The target is a bacterial Stage 0 sporulation protein A homolog, possibly a single domain of it.

Target sequence: MPKKKIMVIDDNKEFLEELQEMLNLTGYDTVVFSDGTSALKMVSKIKPDVILLDLKLGKKSGFHVASELKRFRKTANIPIIGMTGFYVEKEHAKRMNTVGVKTFLIKPFDSSEAIAKIKAVLKKKK

Starting nanobody, numbered sequentially along the chain: EVQLVESGGGLVQAGGSLRLSCVASGITGSLKAMAWYRQPPGNERDWVATIAEDITSYADSVKGRFTVSRDNAKNTLYLQMNSLEPEDTATYYCWDKTRNIWGQGTLVTVSS

Structure prediction before any mutation:
Amino acid sequence: MPKKKIMVIDDNKEFLEELQEMLNLTGYDTVVFSDGTSALKMVSKIKPDVILLDLKLGKKSGFHVASELKRFRKTANIPIIGMTGFYVEKEHAKRMNTVGVKTFLIKPFDSSEAIAKIKAVLKKKK
Amino acid sequence: EVQLVESGGGLVQAGGSLRLSCVASGITGSLKAMAWYRQPPGNERDWVATIAEDITSYADSVKGRFTVSRDNAKNTLYLQMNSLEPEDTATYYCWDKTRNIWGQGTLVTVSS
Repeated sequence: MPKKKIMVIDDNKEFLEELQEMLNLTGYDTVVFSDGTSALKMVSKIKPDVILLDLKLGKKSGFHVASELKRFRKTANIPIIGMTGFYVEKEHAKRMNTVGVKTFLIKPFDSSEAIAKIKAVLKKKK
Repeated sequence: EVQLVESGGGLVQAGGSLRLSCVASGITGSLKAMAWYRQPPGNERDWVATIAEDITSYADSVKGRFTVSRDNAKNTLYLQMNSLEPEDTATYYCWDKTRNIWGQGTLVTVSS
């Protein structure tokens, strides 16, 4: 059975390694990117079932990455879960809503919260 | 020293309601990101609900039946549980995600 593929985009490399390990142990096939540009170049080839996208990505904002994903037919229907810290301004969450990112994970989170959110968006995928 | 104390658990019939409280003491500042988890008998702890600022989210199994809220003046987190089902039987824990502190848990038993 092919595993569901998760793409994670976050500029914190230690967090990426921990999250990838956690999701892989759960039964997902997880690929990680530390920047939005690299992720955007590869997304059509990887064809992930879900994208976990950090709202702050160093030089390139999560809003820009989400906007680009929604512009192209090949990637527009891939569900995006936003990742945010507890000190992130509400305005960033509102901006992500404008590009159709309505599901969020609040850092820190554990595996059961992440899995529940991934499963929920996979159920809505048609 | 920061402590979280849950209360409000108990025995309830299926279809009934309970309101859980989680009171935080010894806190400098306010509650930020908080969560409810539950551990069914013989099973691992599962996420139930999260609240941070104005953002709330719920596990699919409780969505529409449970409501998380908080009173920052009282440093208290709440979980309103309606339409309870036997599968909701568990020890419920609150988690201060910001401080990484867990409460002791409160047992909820839902009888059929």

All structures and binding effects described here are inferred by computation, and none has been measured.

The first variant is Trp95→Glu in the binder's CDR3, where the tryptophan only grazes the target's Pro108. Against the starting design, predicted binding is much weaker. The variant finds no reliable docking position. So light a contact hardly explains the loss, but the ring may also support the binder's own loop. The starting design remains the working design.

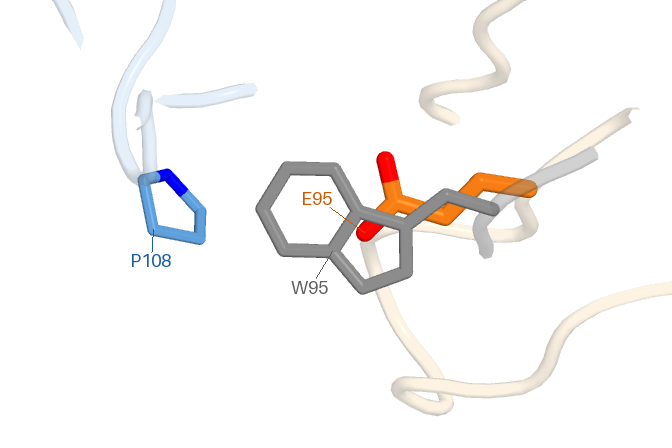
Trp95→Glu beside the target's Pro108, with the old side chain gray, the new one orange and target residues blue. The close-ups each come from a single predicted structure, whose polar contacts are dashed; the text follows the consensus of the predictions, so the two can differ.

Glu53 in CDR2 has no steady contact with the target. When Glu53→Gln is introduced, the modelled complex is far weaker. Its geometry becomes uncertain, and the contacts do not explain why swapping an acid for its amide costs so much.

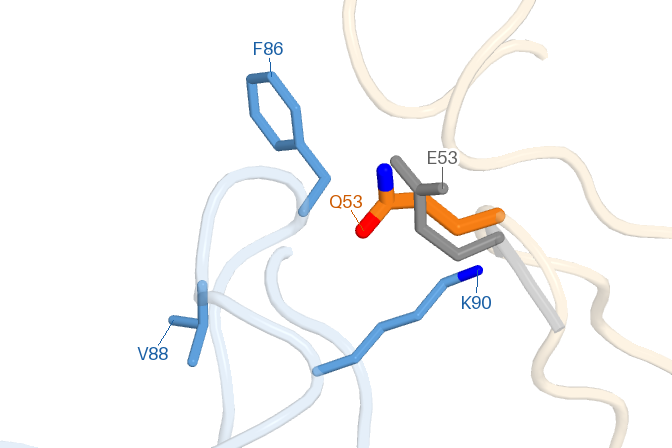
Glu53→Gln near the target's Phe86, Val88 and Lys90.

Lys97→Leu changes a CDR3 residue that lies against the target's Ile106 and Pro108, hydrogen-bonds to their backbone and forms a salt bridge with Glu113. The result is likely a far poorer binder than the working design. No convincing complex emerges, probably because leucine offers hydrocarbon but none of the amine's polar bonds.

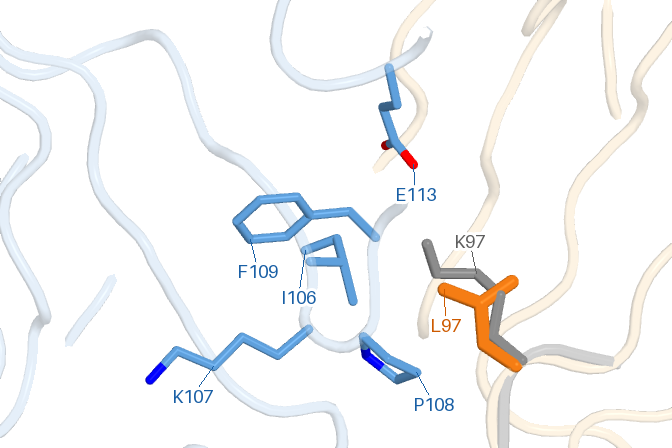
Lys97→Leu with the target's Ile106, Pro108 and Glu113.

Consider Asp54→Gln in CDR2, where the aspartate rests against the target's Lys90 and pairs with its charge. Relative to the working design, predicted affinity is sharply lowered. The binder no longer settles in a clear orientation. Glutamine is longer and neutral, and either difference could spoil the fit beside Lys90.

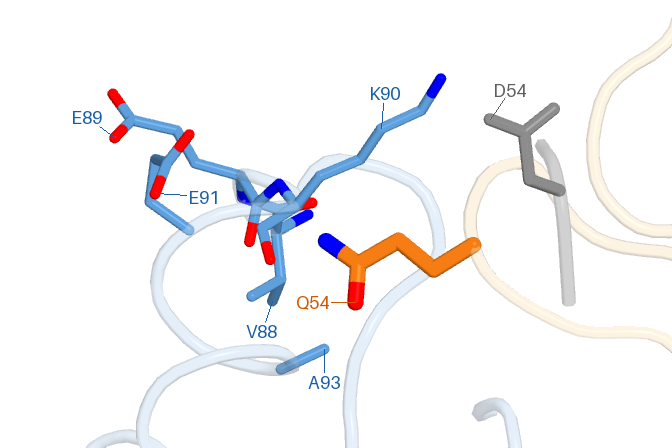
Asp54→Gln near the target's Val88, Glu89 and Lys90.

The next change is Lys32→Ile in CDR1, where the lysine just brushes the target's Tyr87. The binder's computed hold on the target is tighter. Ile32 nestles against both Phe86 and Tyr87, and the binder's neighboring Ala33 now meets Phe86 too. A branched hydrocarbon probably suits this aromatic patch better than a flexible, charged chain. The working design now includes Ile32.

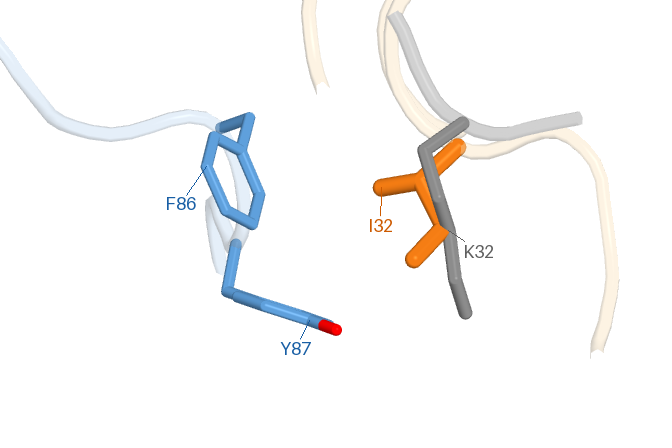
Lys32→Ile with the target's Phe86 and Tyr87.

Trp95→Phe alters a ring that, in the working design, now sits against the target's Pro108. Compared with that design, predicted binding is weaker. The variant has no well-defined placement, which suggests that a smaller aromatic ring cannot fill the space the indole occupies.

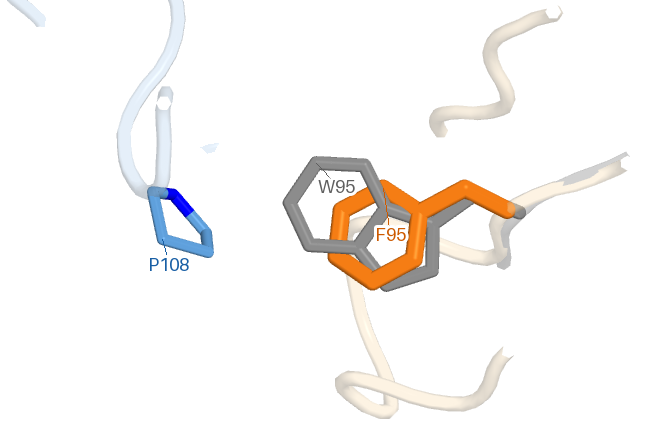
Trp95→Phe beside the target's Pro108.

Lys97 still reaches the target's Glu113 and the backbone of Ile106 and Pro108. When Lys97→Thr is introduced, the computed complex is much weaker. No dependable binding mode appears. Threonine is polar but short and uncharged, so this result and the leucine one point to a need for lysine's reach and charge.

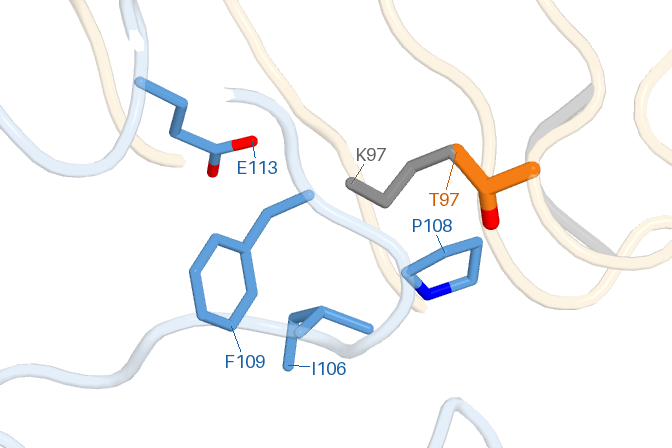
Lys97→Thr with the target's Ile106, Pro108 and Glu113.

Trp95→Tyr puts a phenol in place of the indole lying on the target's Pro108. This is likely a poorer binder than the working design. Tyr95 keeps no lasting contact with the target. Both smaller aromatics cost less than glutamate did in the starting design, so a ring seems to help, with tryptophan's fitting best.

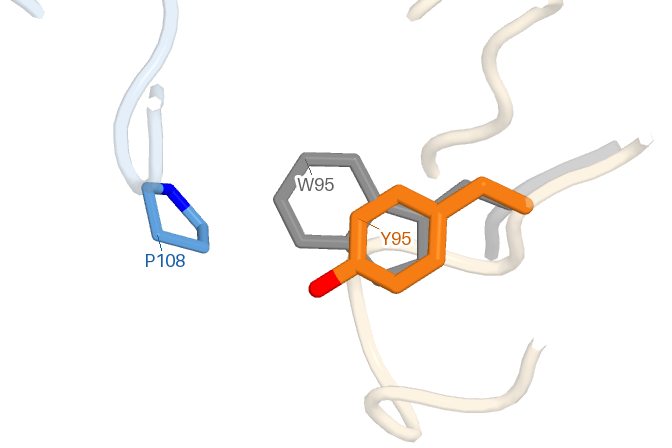
Trp95→Tyr beside the target's Pro108.

Consider Ala33→Leu in CDR1, where the alanine's methyl group touches the target's Phe86. Predicted affinity falls far below that of the working design. The model cannot place the binder with any certainty, perhaps because a site that fits a methyl has no room for leucine.

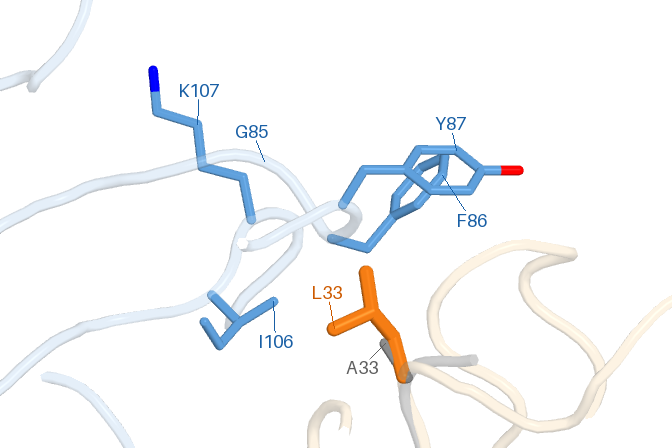
Ala33→Leu near the target's Phe86, Tyr87 and Ile106.

Thr50→Lys replaces a CDR2 residue that hydrogen-bonds to the target's Glu113. The binder's modelled hold is much looser. No trustworthy arrangement of the two proteins is found. Although lysine could in principle pair with Glu113, it may be too long here, and it brings more positive charge near the binder's Lys97 and the target's Lys117.

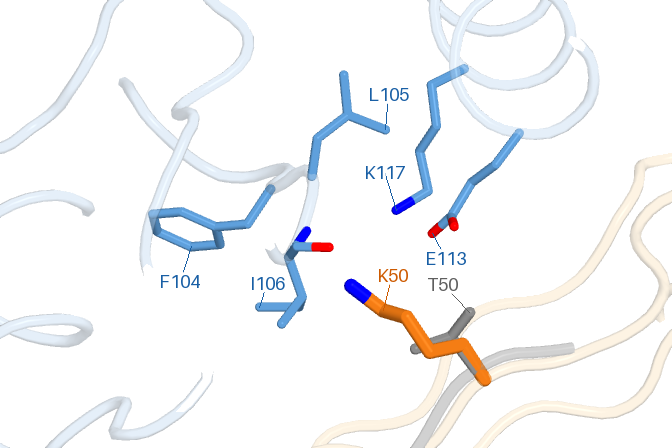
Thr50→Lys with the target's Ile106, Glu113 and Lys117.

Asp54→Trp changes a residue that, in the current working design, makes only glancing contact with the target's Lys90. Against that design, predicted binding is far weaker. The docking is left unresolved. Like glutamine, tryptophan adds bulk and removes the charge, though the faint original contact does not account for the size of the loss.

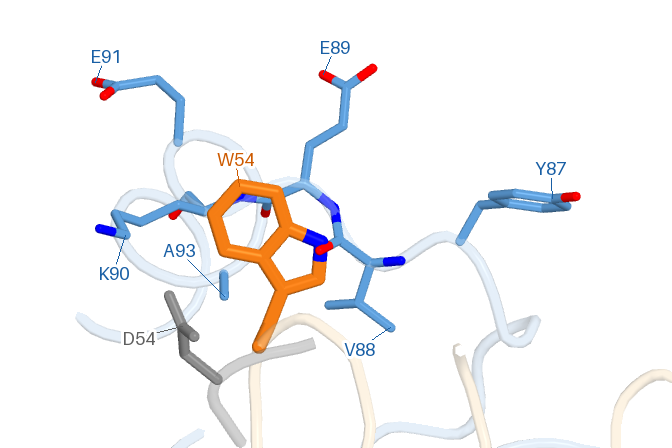
Asp54→Trp near the target's Val88, Glu89 and Lys90.

Thr98 in CDR3 leans on the target's Phe86. When Thr98→Leu is introduced, the predicted complex is weaker. Leu98 still meets Phe86, but the binder's Ala33 loses its contact with that ring. The larger side chain may shift the fit around Phe86, so extra hydrophobic surface brings no net gain.

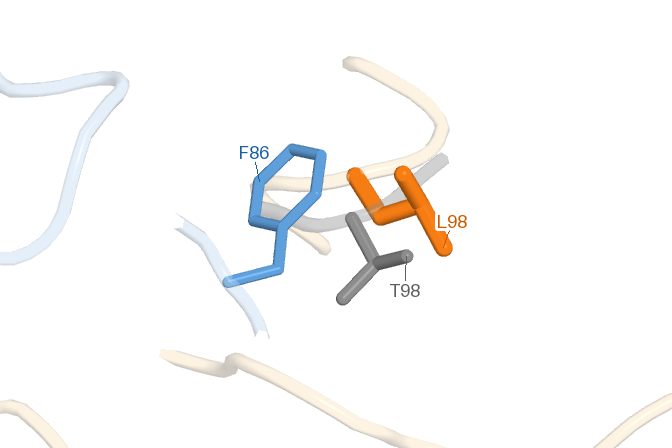
Thr98→Leu beside the target's Phe86.

Ile55→Tyr changes a CDR2 residue that sits against the target's Val88. The variant is likely a better binder than the working design. Tyr55 lies along the target's Phe104 and Ile106 and hydrogen-bonds to Lys117 and the backbone of Phe104. The ring appears to cover the nonpolar face of this strand while its hydroxyl finds polar partners. Tyr55 joins Ile32 in the working design.

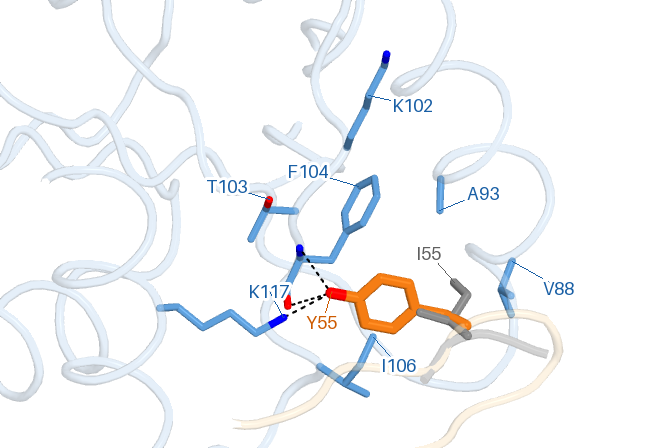
Ile55→Tyr with the target's Val88, Phe104, Ile106 and Lys117.

Consider Ala33→Ser, which adds a hydroxyl to the methyl that touches the target's Phe86. Relative to the working design, computed affinity is greatly lowered. The complex takes no definite form. With the leucine result, this suggests a snug, nonpolar site that tolerates neither bulk nor a polar group.

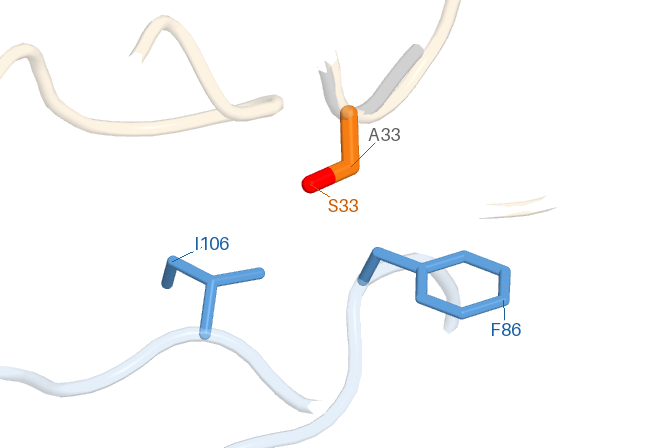
Ala33→Ser with the target's Phe86 and Ile106.

Tyr55→Arg replaces the residue that covers the target's Phe104 and Ile106 and bonds to Lys117 and the Phe104 backbone. The binder's expected hold is far looser. Arg55 only skims Thr84, Val88, Ala93 and Ile106 of the target, and the hydrogen bonds are gone. A flexible cation is probably ill suited to a largely nonpolar surface bordered by Lys117.

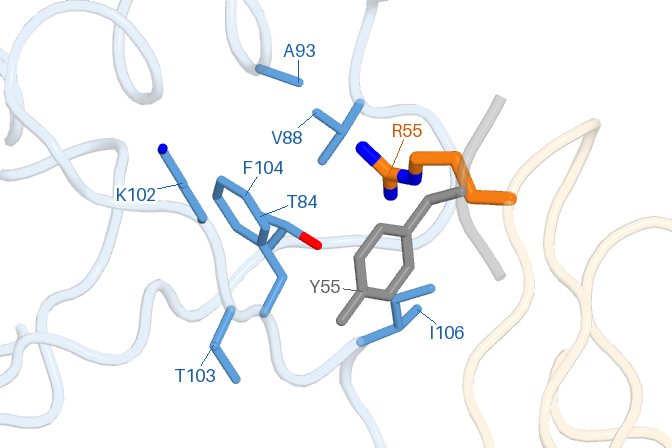
Tyr55→Arg with the target's Thr84, Val88, Ala93 and Ile106.

Tyr55→Trp exchanges the same tyrosine, with its ring contacts and hydrogen bonds, for a larger aromatic. Against the working design, predicted binding is weaker. Trp55 rests on the target's Val88, Phe104 and Ile106 but makes no hydrogen bonds, and the binder's Ile32 slips off Phe86. Retained packing may be why it costs less than arginine, while tyrosine's size and hydroxyl seem to complete the fit.

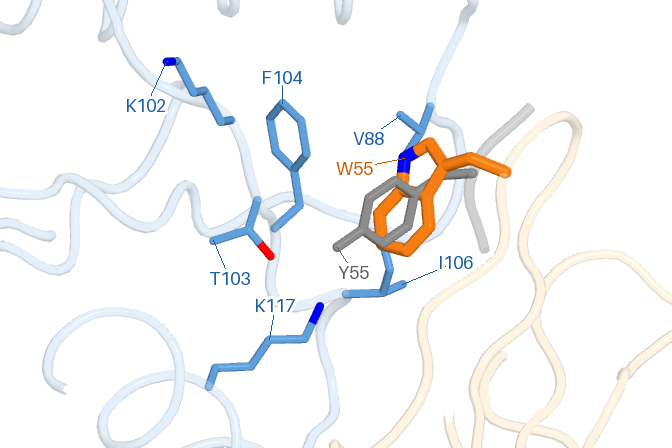
Tyr55→Trp with the target's Val88, Phe104, Ile106 and Lys117.

Glu53 still has no consistent partner on the target. When Glu53→Gly is introduced, the modelled complex is tighter. Gly53 itself only grazes the target's Phe86, Tyr87 and Val88, but the binder's Asp54 gains a backbone-to-backbone hydrogen bond with Val88 and also bonds to the backbone of Lys90. Since glutamine fared badly here, losing the charge is unlikely to be the whole explanation. More probably, glycine's small size or flexibility lets CDR2 settle against the target's loop. Gly53 is carried into the working design.

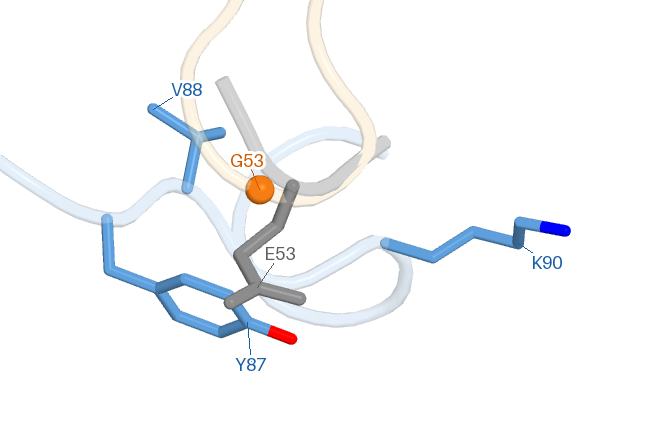
Glu53→Gly with the target's Tyr87, Val88 and Lys90.

Asp54→Gly changes the residue that now lies against the target's Lys90 and hydrogen-bonds to the backbone of both Val88 and Lys90. The variant is likely a far poorer binder than the working design. It has no reliable bound position. Larger and smaller replacements have all lost ground, suggesting that aspartate's short, acidic side chain matters, and consecutive glycines may also leave the loop too mobile.

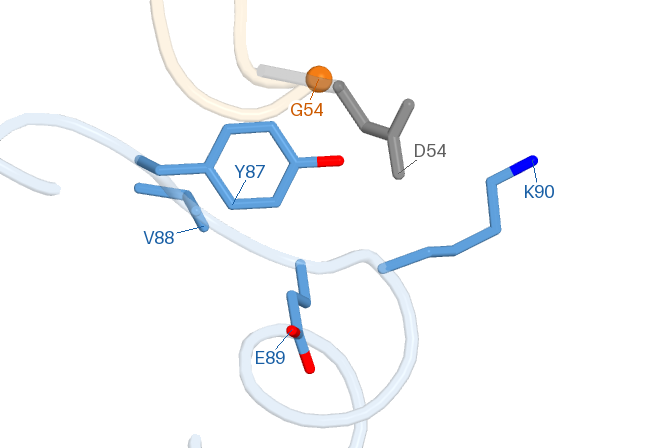
Asp54→Gly near the target's Tyr87, Val88 and Lys90.

The best design overall carries Lys32→Ile/Glu53→Gly/Ile55→Tyr. It is predicted to bind far better than the starting nanobody, although its modelled interface is only moderately certain.

Final sequence: EVQLVESGGGLVQAGGSLRLSCVASGITGSLIAMAWYRQPPGNERDWVATIAGDYTSYADSVKGRFTVSRDNAKNTLYLQMNSLEPEDTATYYCWDKTRNIWGQGTLVTVSS

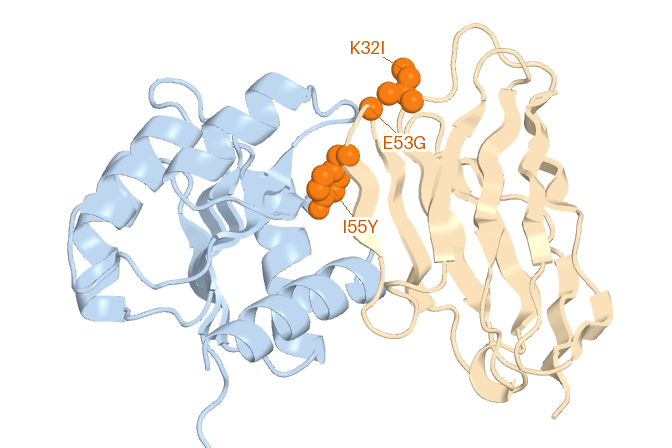
The whole final complex, with the target pale blue, the binder pale orange and the side chains that differ from the start as orange spheres.

The predictions favor a binder that meets the target's Phe86 and Tyr87 with closely fitted side chains: hydrophobic isoleucine at binder position 32, alanine at 33 and compact threonine at 98. In CDR2 they favor glycine at 53 beside aspartate at 54, which together allow bonds to the backbone of the target's Val88 and Lys90. Position 55 does best with tyrosine, which in the final model covers the target's Val88, Phe104 and Ile106 and hydrogen-bonds to Thr103, Lys117 and the Phe104 backbone.

Around the target's Pro108 and Glu113, the preference is for the broad ring of the binder's Trp95, the long, charged side chain of Lys97 and the short hydrogen-bond donor of Thr50. Other modelled contacts go untested: the binder's Tyr37 with the target's Asp110, Trp47 with the helix from Ser112 to Lys117, Ala52 with Ile106, Ser57 with Lys117, and Asp60 with Lys123.

The predictions argue against extra bulk at binder positions 33, 50, 54 and 98, a hydroxyl at 33, positive charge at 50 or 55, a smaller or acidic residue at 95, and giving up the charge at 54 or 97. They also caution against treating a residue with little target contact as free to change, since positions 53 and 95 both respond strongly to substitution.